# Editing a helical minibinder against a DUF1844 protein

The target was a DUF1844 domain-containing protein from unclassified Candidatus Latescibacteria, possibly just one domain of it. The site was a largely helical surface bordered by a loop, and the 74-residue binder met it with two helices.

Target sequence: MADKTKNNSSAEQNQALFVQLVTMLYSAAMQQMGKLVNPLTNKIEKNLEHAKLSIDMLSMVEEKTRGNLSDEEARFLADSLFQLRMNYVDEAKKTAEGEKEAPKEEKKAEK

Starting binder: QSDKEEFIKQLKQLIAYIKILIDQLKEELKELAEKGDDDDDDAEEEDEMKGILKIFEKMEKRLKRFLKKAEKNQ

All structures and changes in binding came from a computer model's assessment of predicted interfaces, and none was measured. Each variant was compared with the parent sequence, the best design up to that point.

## 1. Leu14Met/Arg62Phe

The Leu14Met/Arg62Phe variant was expected to be a stronger binder and became the parent sequence. In the binder's first helix, Met14 kept leucine's contacts with target Gln20, Thr23 and Met24. In the second, Phe62 gave up arginine's salt bridge to target Glu72 but still lay against Val19, Glu72 and Phe76, a partly hydrophobic patch that plausibly suited a ring. Binder Arg65 now paired with Glu72, and binder Lys58 with target Asp79. Neither edit could be credited alone.

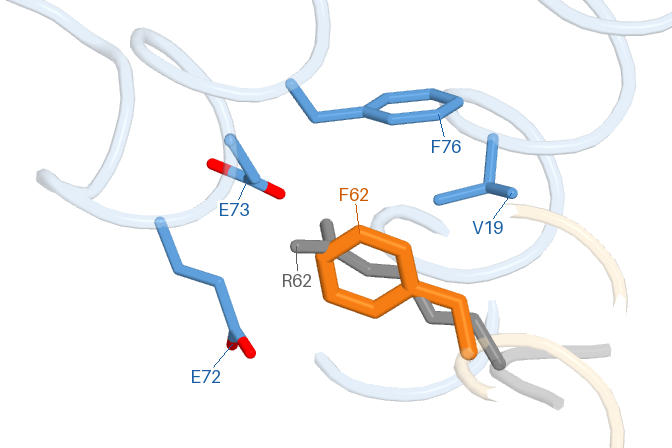
Arg62Phe beside target Val19, Glu72, Glu73 and Phe76, with the old side chain gray, the new one orange and target residues blue. Dashes in these pictures mark polar contacts in a single prediction; the text goes by what most predictions agree on, which may be fewer bonds.

## 2. Asn73Lys

Asn73Lys was predicted to be neutral and was not kept. Near the binder's C-terminus, lysine formed a salt bridge with target Glu12 where asparagine had made no lasting contact. Such a peripheral pair may add little in competition with water.

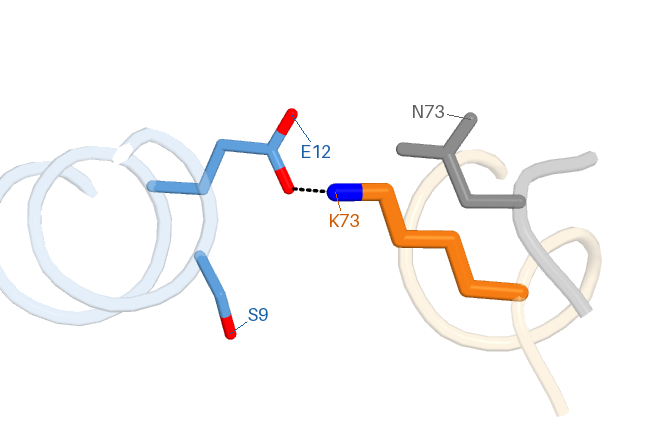
Asn73Lys with target Ser9 and Glu12.

## 3. Glu48Phe

Glu48Phe scored below the parent sequence. In the binder's second helix, Glu48 had formed a salt bridge with target Lys35 while sitting near the like-charged Asp90. Phenylalanine touched target Met86, Asn87 and Asp90 instead, which apparently did not repay the lost bridge.

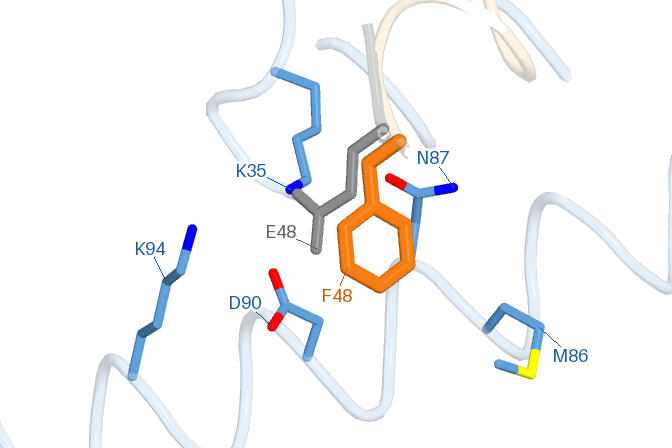
Glu48Phe among target Lys35, Met86, Asn87, Asp90 and Lys94.

## 4. Tyr17Pro/Glu44Ser

Together, Tyr17Pro/Glu44Ser were predicted to be deleterious. Binder Tyr17 had hydrogen-bonded to target Ser27 and Gln31 and rested on Pro39, while binder Glu44 had lain near target Asp90, another acid. The variant could not be placed reliably. Proline cannot make those side-chain bonds and tends to disrupt helices, making it the likelier cause, though the edits were not separated.

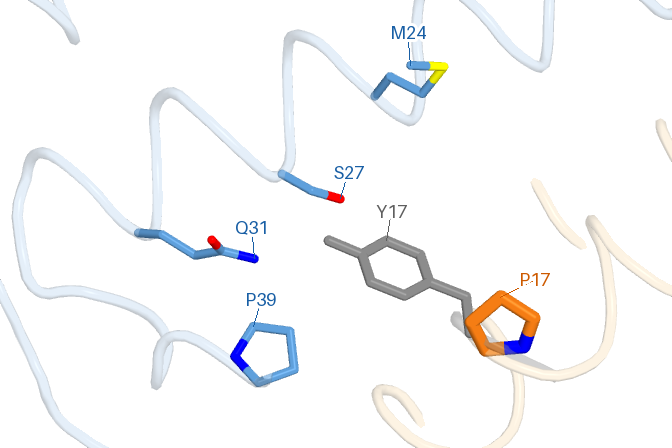
Tyr17Pro with target Met24, Ser27, Gln31 and Pro39.

## 5. Glu48Tyr

With Glu48Tyr, the design was expected to be a weaker binder. Tyrosine lay against target Asp90 but, like phenylalanine, forfeited the salt bridge to Lys35. Both results suggested that this charge pair was worth more than aromatic packing here.

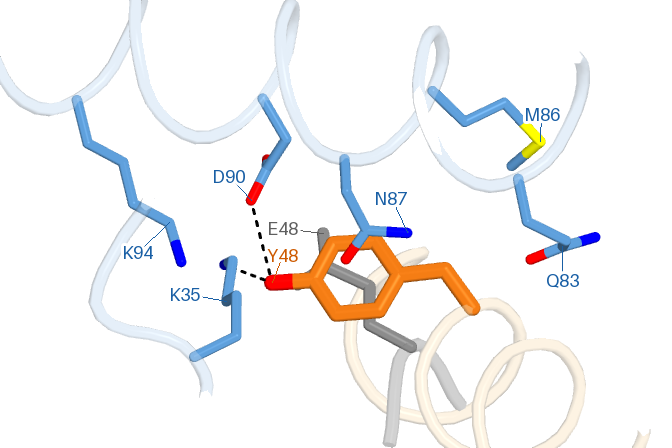
Glu48Tyr among target Lys35, Gln83, Met86, Asn87, Asp90 and Lys94.

## 6. Phe66Val

Phe66Val scored far below the parent sequence. Late in the binder's second helix, the ring had covered target Gln15, Ala16 and Val19. The variant's binding position was uncertain, but valine was probably too short to cover that patch.

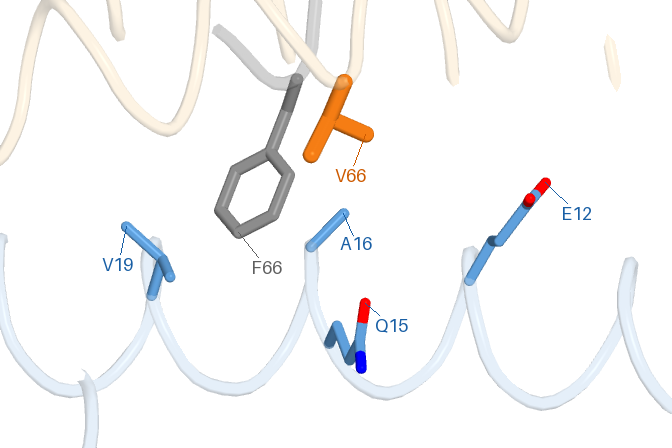
Phe66Val with target Glu12, Gln15, Ala16 and Val19.

## 7. Phe56Lys

Phe56Lys was predicted to be strongly deleterious. Midway along the binder's second helix, Phe56 had nestled against target Tyr26, Ser27 and Leu36. No dependable arrangement emerged for the variant; a charge among these uncharged residues was probably costly, as was losing the ring.

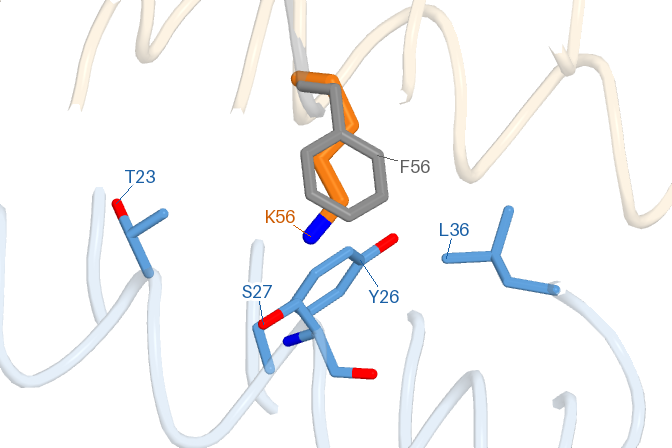
Phe56Lys, laid onto the earlier design's pose, with target Thr23, Tyr26, Ser27 and Leu36.

## 8. Phe56Tyr

Phe56Tyr scored about level with the parent sequence, which was retained. Tyrosine preserved the packing against target Tyr26, Ser27 and Leu36 and added a hydrogen bond to Ser27, while binder Gln24 stopped packing against target Val37. The ring seemed to be what mattered, with no net gain from the hydroxyl.

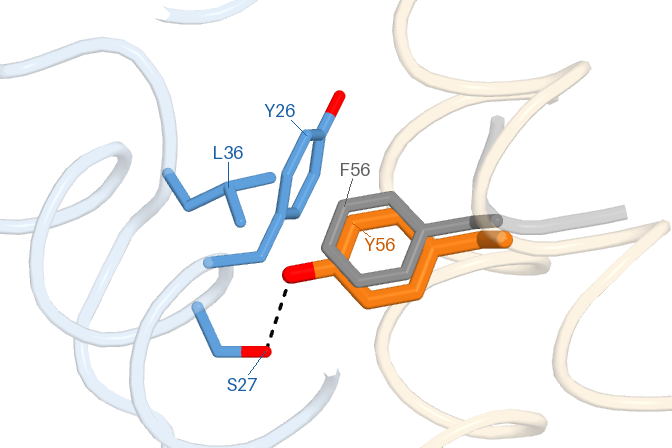
Phe56Tyr with target Tyr26, Ser27 and Leu36.

## 9. Phe56Arg/Lys69Asn

The Phe56Arg/Lys69Asn variant was expected to be a much weaker binder, and its placement was unreliable. Binder Lys69 had only grazed target Glu12, whereas Phe56 had been seated against Tyr26, Ser27 and Leu36. The lysine result at position 56 made arginine the main suspect, although Lys69Asn may have contributed.

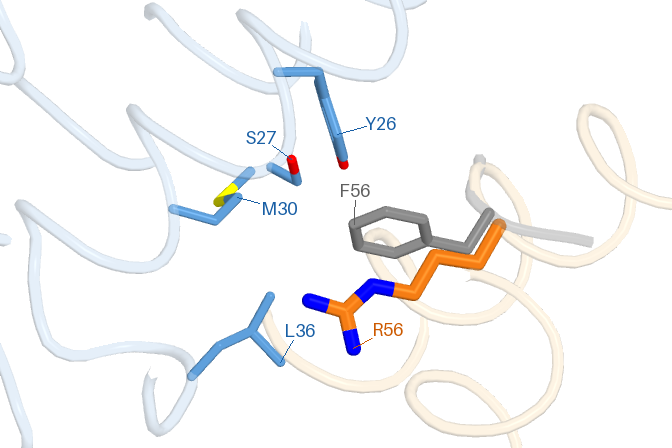
Phe56Arg, laid onto the earlier design's pose, with target Tyr26, Ser27, Met30 and Leu36.

## 10. Ile18Val

Ile18Val was predicted to be beneficial and was carried into the parent sequence. In the binder's first helix, isoleucine had packed against target Thr23, which the shorter valine only brushed. The contacts did not explain the gain.

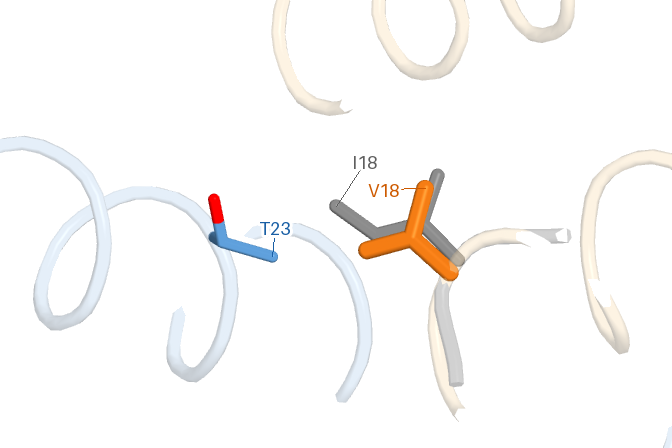
Ile18Val beside target Thr23.

## 11. Tyr17Gln

Tyr17Gln scored below the parent sequence. Tyrosine had hydrogen-bonded to target Ser27 and Gln31 and leaned on Ser27 and Pro39; glutamine held no persistent contact. Polarity alone seemed insufficient without the ring's reach and rigidity.

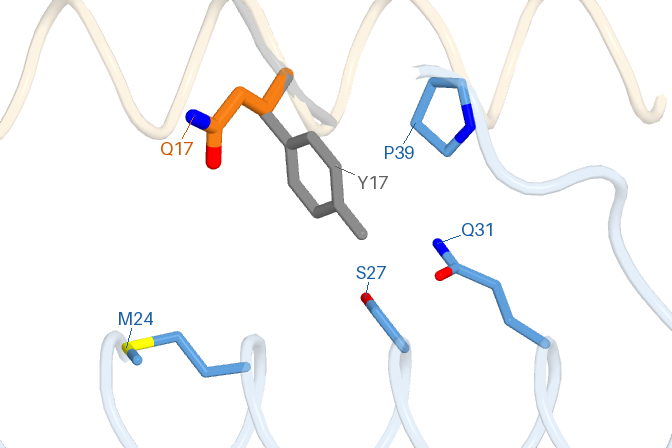
Tyr17Gln with target Met24, Ser27, Gln31 and Pro39.

## 12. Leu63Phe

Leu63Phe was expected to make a stronger binder, and this variant became the parent sequence. From the binder's second helix, leucine had reached only target Val19, whereas phenylalanine also covered Gln20 and Thr23, probably filling the space better. Elsewhere, binder Ile52 gained a backbone hydrogen bond to target Tyr26 and contact with Asn87. Binder Ile55 picked up target Gln83, while binder Lys58 left target Phe76.

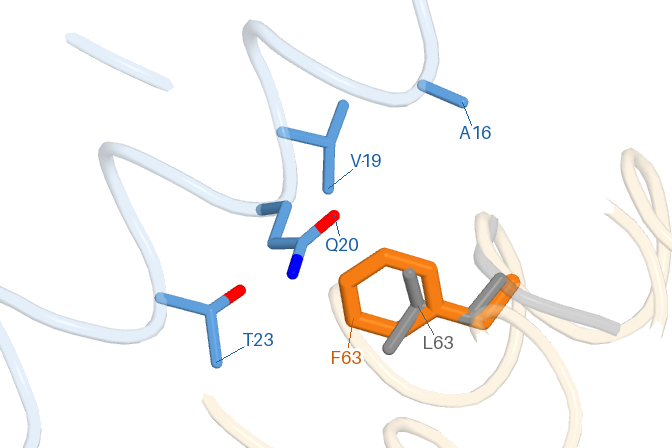
Leu63Phe with target Ala16, Val19, Gln20 and Thr23.

## 13. Gly51Gln

Gly51Gln was predicted to be deleterious. Glycine, in the binder's second helix, had just skimmed target Tyr26 and Gln83. Glutamine brought a backbone hydrogen bond with Gln83, and binder Lys58 returned to target Phe76. However, binder Ile52 and Tyr17 lost their hydrogen bonds to target Tyr26 and Ser27 respectively, and binder Gln24 slipped off target Leu36. The added bulk may have shifted the fit.

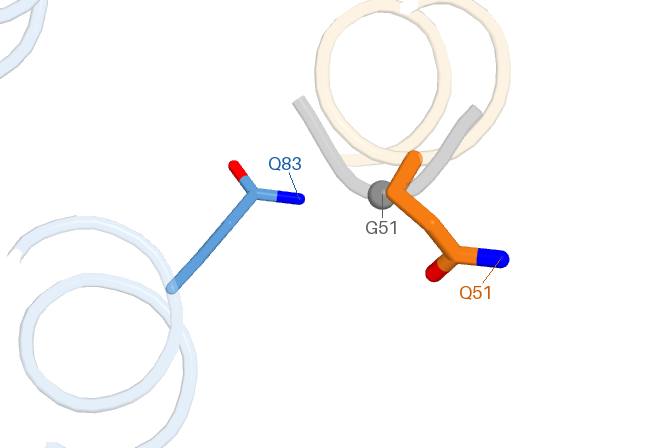
Gly51Gln beside target Gln83.

## 14. Ile55Leu

Ile55Leu scored below the parent sequence. Leucine kept target Tyr26, Ser80 and Gln83 but traded Asp79 for Phe76. Although binder Gly51 gained a backbone hydrogen bond to Gln83, the Tyr17 and Ile52 hydrogen bonds to Ser27 and Tyr26 disappeared, as did Ile52's contact with target Asn87. Since the two side chains are isomers, shape probably made the difference.

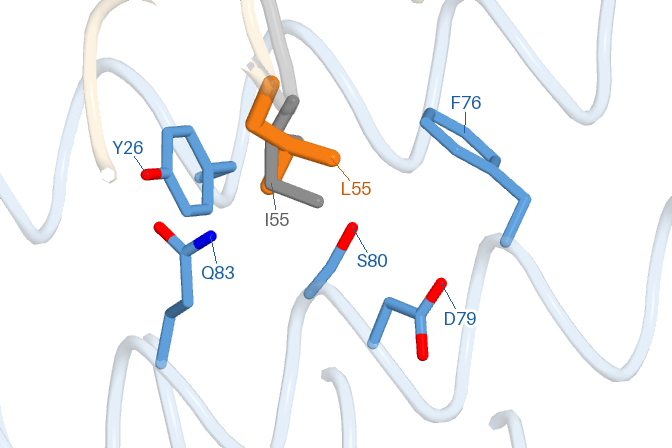
Ile55Leu among target Tyr26, Phe76, Asp79, Ser80 and Gln83.

## 15. Met14Thr

The Met14Thr variant was expected to be a weaker binder. Threonine replaced methionine's packing against target Gln20 and Thr23 with a hydrogen bond to Gln20. Binder Tyr17 stopped packing against target Ser27, and binder Ile52 lost its hydrogen bond to Tyr26 and contact with Asn87. A short polar side chain apparently could not fill this space.

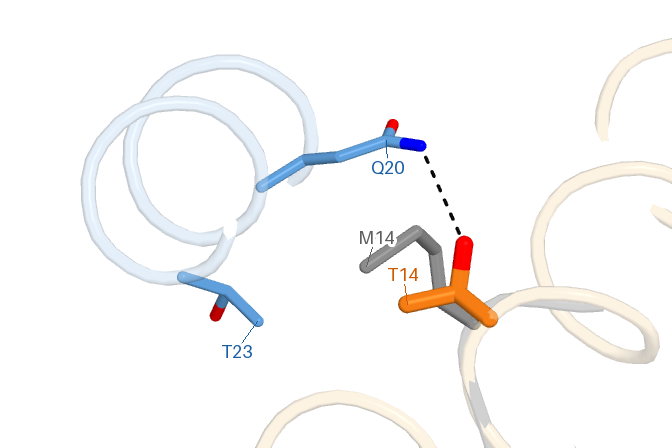
Met14Thr with target Gln20 and Thr23.

## 16. Met14Ile

Met14Ile was predicted to be deleterious. Isoleucine gave up target Gln20 and made only glancing contact with Thr23 and Met24, and binder Ile52 again lost its hydrogen bond to Tyr26. Both isoleucine and threonine branch next to the backbone, so methionine's reach and flexibility seemed to matter beyond hydrophobicity.

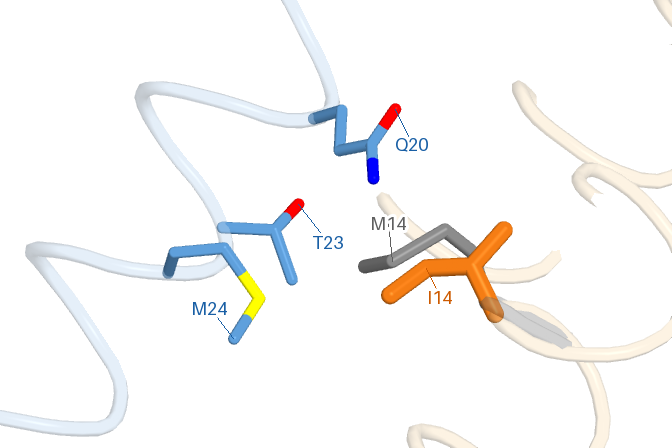
Met14Ile with target Gln20, Thr23 and Met24.

## 17. Phe63Val

Phe63Val scored far below the parent sequence. Valine scarcely reached target Val19 and abandoned Gln20 and Thr23. The binder's Tyr17 and Ile52 hydrogen bonds to Ser27 and Tyr26 went too, along with Gln24's packing on target Leu36. Taken with the leucine result, this suggested that position 63 rewarded a large side chain.

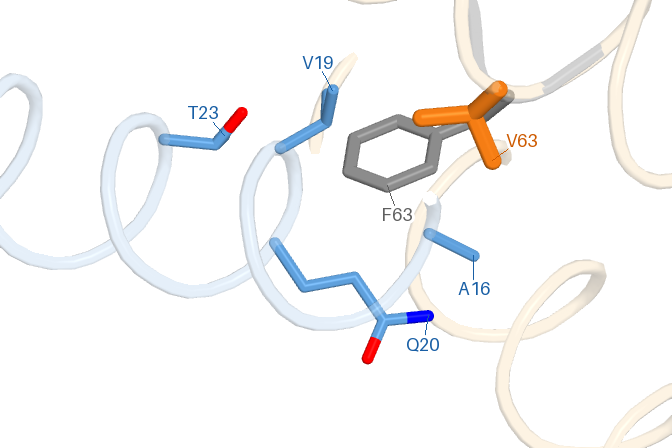
Phe63Val with target Ala16, Val19, Gln20 and Thr23.

## The resulting design

The best design was variant 12, carrying Leu14Met/Ile18Val/Arg62Phe/Leu63Phe. It scored far above the starting binder, and its interface was predicted with confidence.

Final binder: QSDKEEFIKQLKQMIAYVKILIDQLKEELKELAEKGDDDDDDAEEEDEMKGILKIFEKMEKFFKRFLKKAEKNQ

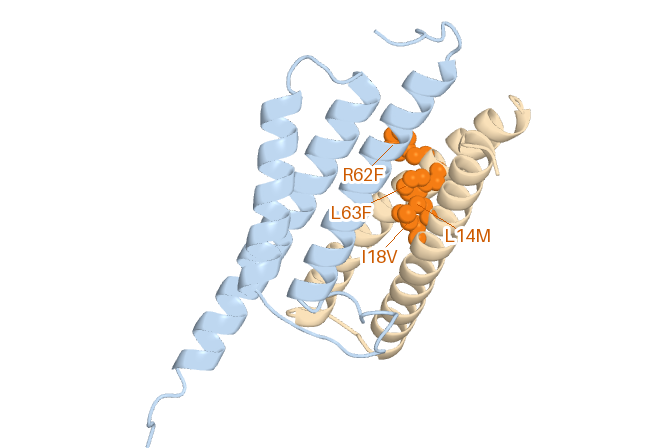
The whole final complex, with the target pale blue, the binder pale orange and side chains that differ from the start as orange spheres.

## What the predictions favored

The predictions favored large rings on the binder's second helix: phenylalanine at 63 and 66 around target Val19, and phenylalanine or tyrosine at 56 against target Tyr26, Ser27 and Leu36. Phe62 joined the group around Val19, though it was tested only alongside Met14. Binder Met59 and Ile52 also packed against Tyr26 but were never varied.

On the first helix, the preferred residues were a flexible methionine at 14 over target Gln20 and Thr23, tyrosine at 17 to reach Ser27 and Gln31, and valine rather than isoleucine at 18. Toward the start of the second helix, they were glutamate at 48 for target Lys35, glycine at 51 and isoleucine at 55.

The changes to avoid were valine at 63 or 66, positive charge at 56, threonine or isoleucine at 14, aromatics at 48 and loss of Tyr17. An added hydrogen bond or salt bridge did not by itself improve predicted binding, and rarely looked worth giving up close packing.